Designing a minibinder against a MarR family regulator

This site posed a problem of mixed chemistry: a binder had to cover exposed prolines, valines and methionine while accommodating the charged side chains and backbone polar groups among them. The target was a DNA-binding MarR family transcriptional regulator from Pseudomonadota, and the binder had 76 residues.

Target sequence: MSRNLEALELWRGALVASVRAASPDLSARQLALLLTVYMTPPPHTVRGLAATLAVSKPAITRALDRLGRLGFTKRKRDAEDRRNVLVQRTVKGSVFLHEFGQMVIDAGAVQGALDGARLAASRSAPASPPGAPAAAPPASEPVSAPV

Starting binder: DEEELSEEEVKELAMKLMREFEKEVEKAKKEKGVKKLSSEEFEKLMEEFIEKNPDKFSEKVLEYFLFYYNHNNQYQ

At the start, the binder's third helix made most of the contacts, lying across the target's M39 to P42 segment, its Q88 to T90 stretch and the helix beginning at V91. The binder's second helix also leaned on that target helix. All structures and outcomes here came from computational prediction, and real binding may differ. Each step mutated the best binder so far, called the reference, and was compared with it.

Step 1. E63V was predicted to impair binding severely. In the binder's third helix, E63 had lain against target P42 and Q88, formed a salt bridge with R89 and hydrogen-bonded to that arginine's backbone. The variant could not be placed with confidence. Valine is short, branched and nonpolar, so losing the reach and polar tip of glutamate was a likely cause.

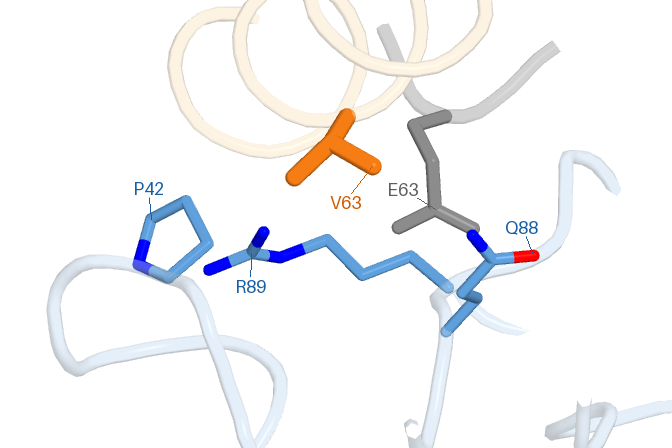
E63V beside target P42, Q88 and R89, with the old side chain in gray, the new one in orange and target residues in blue. In every panel, a dashed line is a polar contact in that particular model; the text goes by what most predictions agree on, which may be fewer bonds.

Step 2. F42Y with L66D scored far below the reference. F42, in the second helix, had touched target V95, while L66, in the third, had covered R89, T90 and V91. No reliable pose emerged. Putting a carboxylate where leucine had met valine could have been costly, but the effects of the two mutations could not be separated.

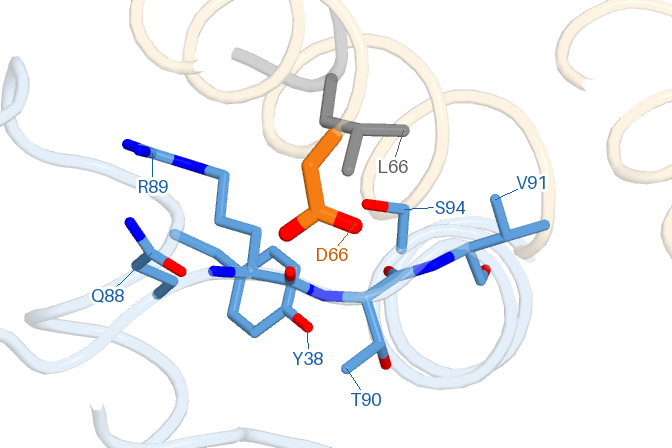
L66D, with the variant overlaid on the earlier pose, near target R89, T90, V91 and S94.

Step 3. With N70Q, predicted affinity was lower. N70, in the third helix, had hydrogen-bonded to both the side chain and backbone of target S94. Glutamine offers the same amide one methylene farther out, which may have spoiled that geometry, although the pose was too uncertain to tell.

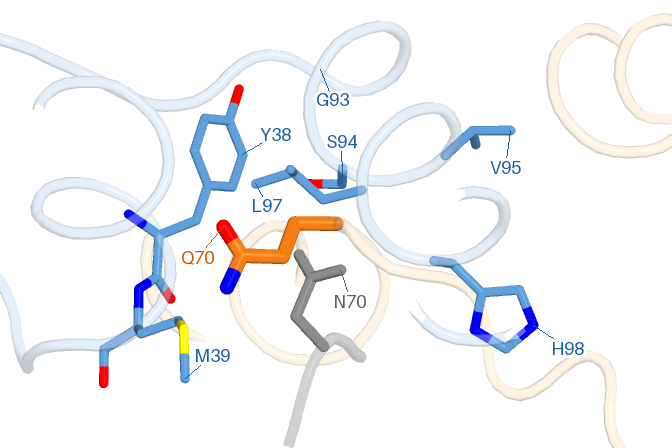
N70Q, with the variant overlaid on the earlier pose, near target Y38, M39, S94 and L97.

Step 4. Y64R reduced predicted binding. The tyrosine, also in the third helix, had rested on target P42, whereas arginine found no lasting contact. Binder E63 also lost touch with P42, and binder Y75 with target H98. Aromatic faces stack well on proline rings, and a flexible, charged chain was probably a poor substitute.

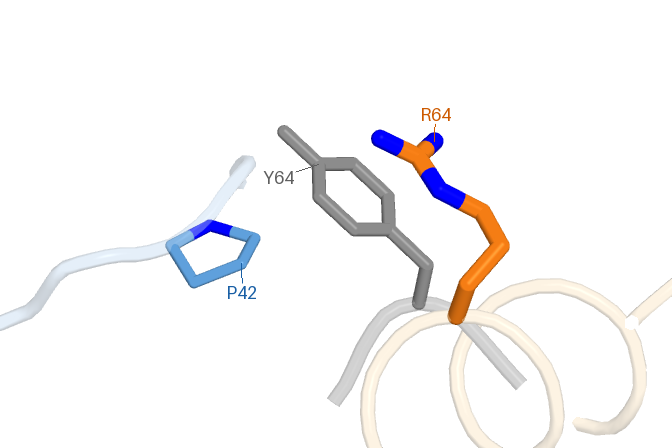
Y64R next to target P42.

Step 5. Y69F was predicted to improve binding and became the reference. This third-helix ring lay against target S94, V95 and H98 both before and after, and the binder's terminal Q76 picked up target I105. The hydroxyl seemed dispensable, and removing it may have eased burial of the ring, though the local contacts did not explain the gain.

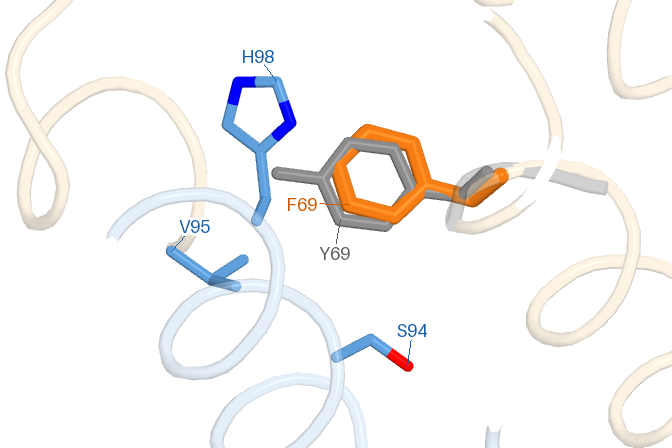
Y69F against target S94, V95 and H98.

Step 6. E63R was computed to be strongly unfavorable. Arginine still touched target P42 and made a hydrogen bond to R89 through its own backbone, but the salt bridge and the packing on Q88 and R89 were gone. The binder shifted, losing among other contacts the hydrogen bond from its S39 to target E99. Placing a bulky positive group beside R89 plausibly caused the disruption.

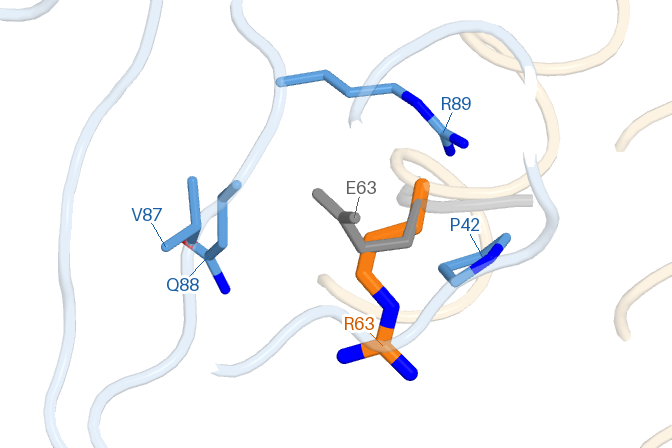
E63R near target P42, V87, Q88 and R89.

Step 7. M46N together with E47R lowered predicted affinity. Both second-helix residues had leaned on target V91. Neither replacement held a steady contact, and the binder adopted a different pose. Losing the cover over that valine was a reasonable explanation, but neither mutation was tested alone.

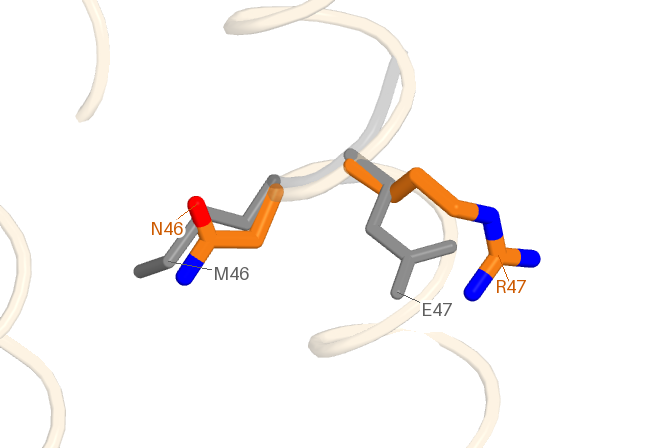
M46N and E47R, with the old binder overlaid on the new pose and no target residue close enough to draw.

Step 8. The pair E59D and F67Y scored above the reference, and both were carried forward. In the third helix, the shorter D59 kept the salt bridge to target K76 but no longer packed against it. Y67 retained the phenylalanine's contacts with target T40, P41, P42 and R89 and also reached M39, while binder Q76 let go of I105. Broader coverage of the loop may have helped, but the credit belonged to the pair.

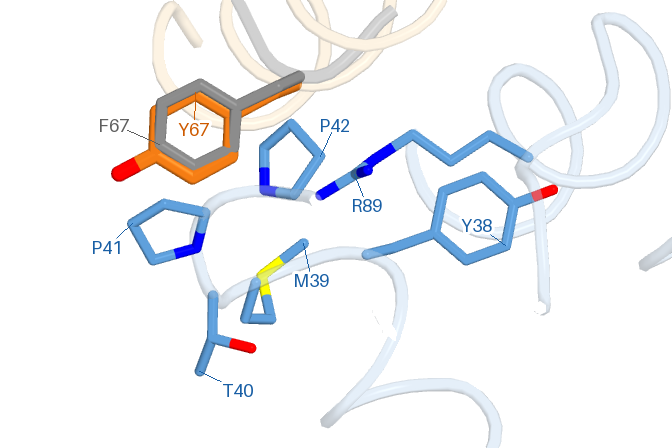
F67Y among target M39, T40, P41, P42 and R89.

Step 9. L66F left predicted binding essentially unchanged, so leucine stayed. Phenylalanine covered the same target residues, R89, T90, V91 and S94. Binder E43 gained contact with V91, but binder Y67 lost R89 and N70 lost its hydrogen bond to the S94 side chain. The larger residue seemed to fit through small rearrangements whose gains and losses canceled.

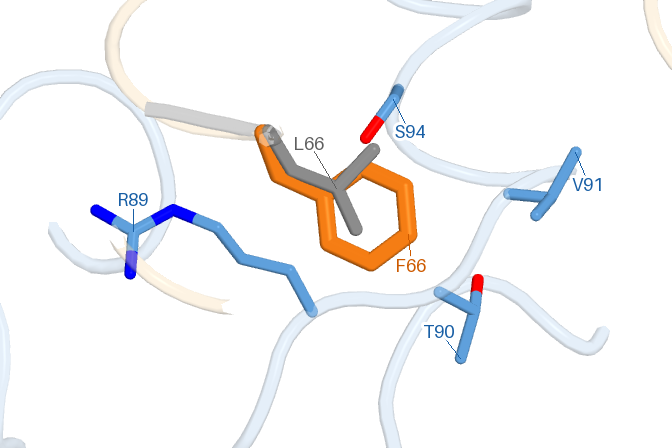
L66F against target R89, T90, V91 and S94.

Step 10. Predicted affinity was far lower with Y64V. Valine made no stable contact with the target, giving up the tyrosine's hold on P42. Taken with the arginine result, this suggested that the position needed a broad ring able to reach the proline, and that hydrophobicity alone was insufficient.

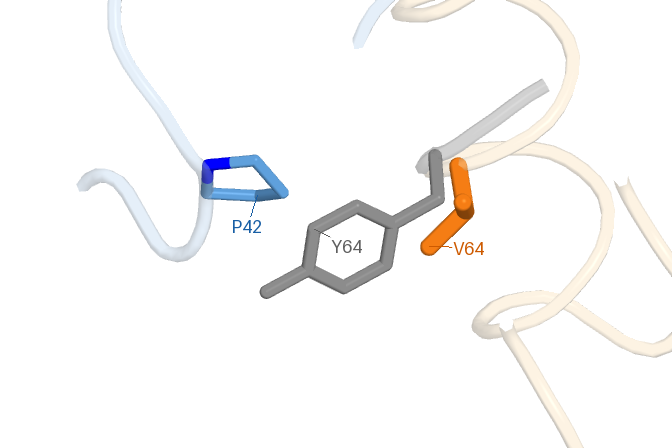
Y64V next to target P42.

Step 11. N70F was predicted to impair binding greatly. Phenylalanine found new neighbors in target Y38, M39 and L97, but gave up the asparagine's hydrogen bonds and packing with S94. The added nonpolar contact apparently could not make up for this. As with glutamine, the result pointed to a need for a compact polar group.

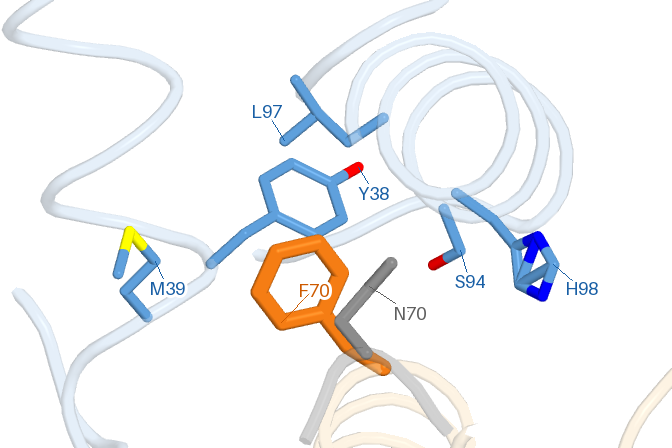
N70F near target Y38, M39, S94, L97 and H98.

Step 12. With F69L, predicted binding was sharply reduced. Leucine did not maintain the ring's contacts with target S94, V95 and H98, and neighboring binder N70 lost its hydrogen bond to the S94 backbone. Since both tyrosine and phenylalanine had covered this patch, an aromatic face probably supplied the necessary reach and helped hold N70 in place.

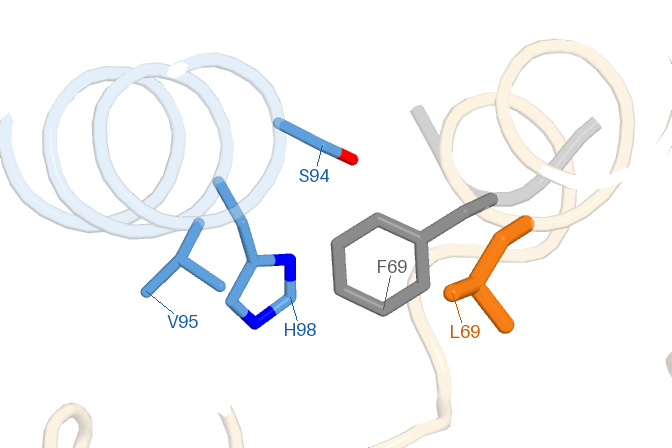
F69L near target S94, V95 and H98.

Step 13. E63Q scored about level with the reference and was not kept. Glutamine lost the salt bridge but preserved the packing on target P42, Q88 and R89 and the hydrogen bond to the R89 backbone. This refined the lesson from valine and arginine: the shape and hydrogen bonding of glutamate appeared to matter more than its negative charge.

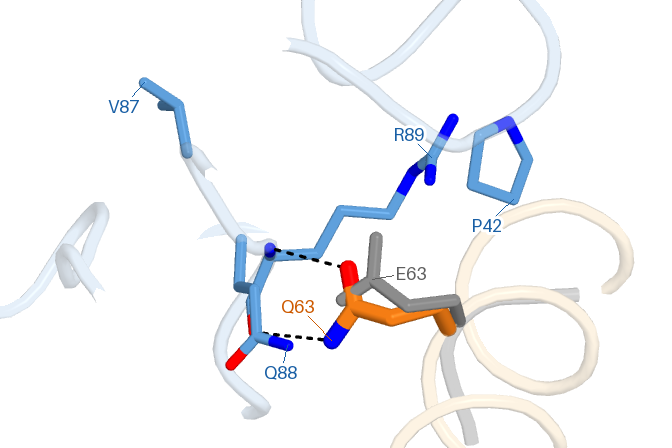
E63Q beside target P42, V87, Q88 and R89.

Step 14. Predicted affinity was higher with Y64W, which became the reference. Tyrosine had touched only target P42, while the wider indole spanned P41 as well. Binder K60 also formed a salt bridge with target E80. More aromatic surface over the prolines was a plausible reason, consistent with the poorer predictions for arginine and valine.

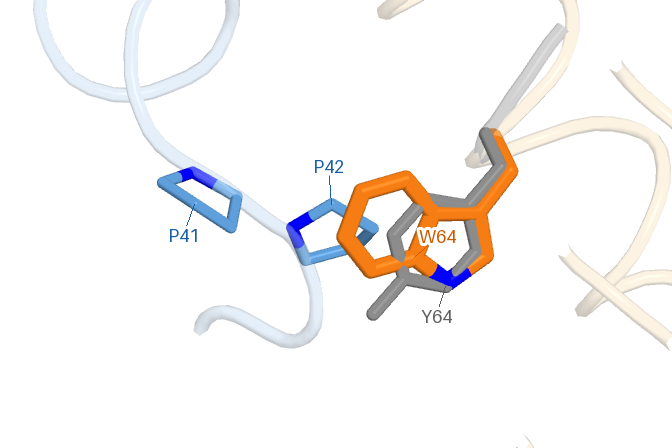
Y64W against target P41 and P42.

Step 15. Combining E63D and L66F was computed to be unfavorable. Aspartate kept the salt bridge and the hydrogen bond to the backbone of target R89, and still touched P42, but no longer packed on Q88 or R89. F66 added contact with target S94 and binder E43 gained V91 and V95, while binder N70 again lost its bond to the S94 side chain. L66F alone had been neutral on an earlier reference, so the shortened residue 63 was the likelier cause, though this was not isolated.

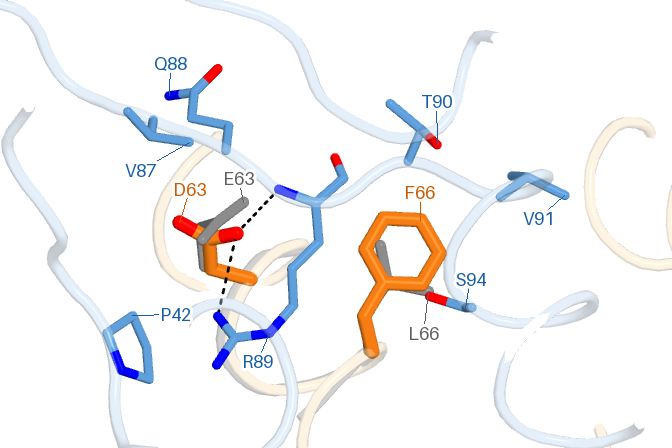
E63D and L66F near target P42, Q88, R89, T90, V91 and S94.

Step 16. L66W scored far below the reference. Tryptophan kept the leucine's contacts with target R89, T90 and V91 and added S94, and binder E43 gained V91 and V95. However, binder Y67 lost R89, F69 lost V95, and N70 lost its bond to the S94 side chain. Where phenylalanine had been tolerated, the indole was probably large enough to push its neighbors off the target.

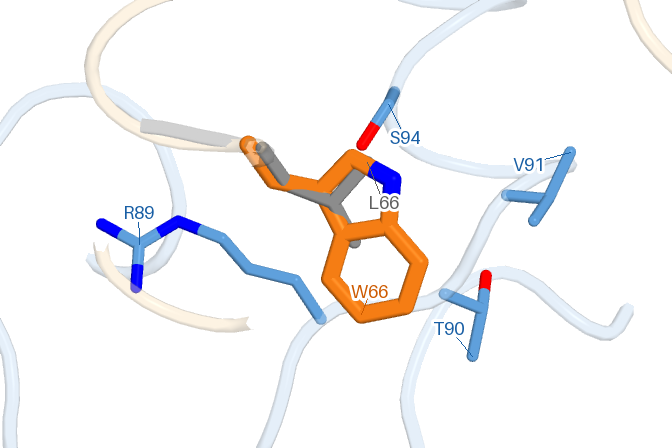
L66W against target R89, T90, V91 and S94.

Step 17. V10R made no appreciable difference to predicted binding and was not kept. The position lay in the binder's first helix, and neither valine nor arginine had a persistent contact with the target, which fitted the neutral result.

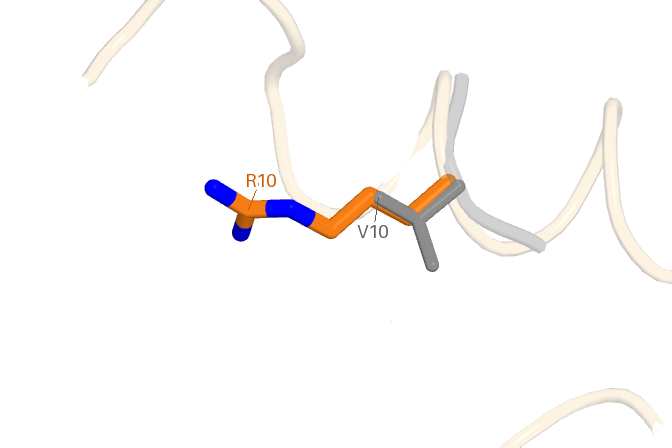
V10R, with no target residue close enough to draw.

The best design overall came from step 14 and carried E59D, Y64W, F67Y and Y69F. It scored far above the starting binder, and its interface was predicted with confidence.

Final binder: DEEELSEEEVKELAMKLMREFEKEVEKAKKEKGVKKLSSEEFEKLMEEFIEKNPDKFSDKVLEWFLYYFNHNNQYQ

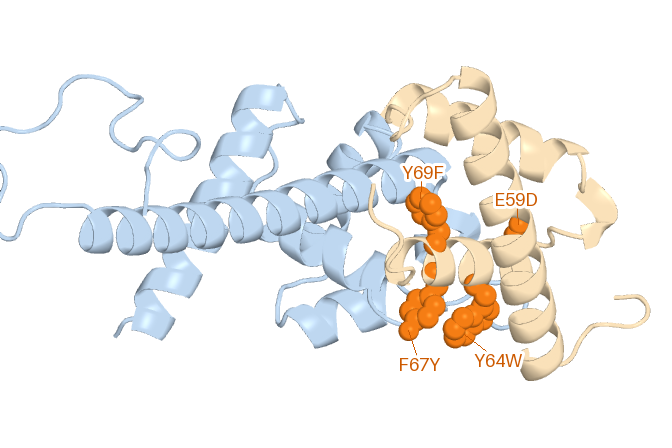
The final complex, with the target in pale blue, the binder in pale orange and the side chains that differ from the start as orange spheres.

The predictions favored an interface carried by the binder's third helix, with aromatic rings over the target's exposed patches: tryptophan at 64 on P41 and P42, tyrosine at 67 on the same loop (supported only together with D59), and phenylalanine at 69 on S94, V95 and H98. Between them, they favored glutamate or glutamine at 63 for the R89 backbone, leucine or phenylalanine at 66 beside V91, and asparagine at 70 for S94. In the final model, binder D59 and K60 paired with target K76 and E80, binder H71 hydrogen-bonded to the target's M39 backbone, and binder F42, E43, M46 and E47 covered target V91, K92 and V95. Binder E4 lay near the like-charged target E80, a possible liability that went untested.

The predictions argued against the nonaromatic replacements tried at 64 and 69, valine or arginine at 63, tryptophan at 66, and larger side chains at 70. Aspartate at 63 or 66 and the replacements at 42, 46 and 47 also warranted caution, although each was seen only as part of a pair.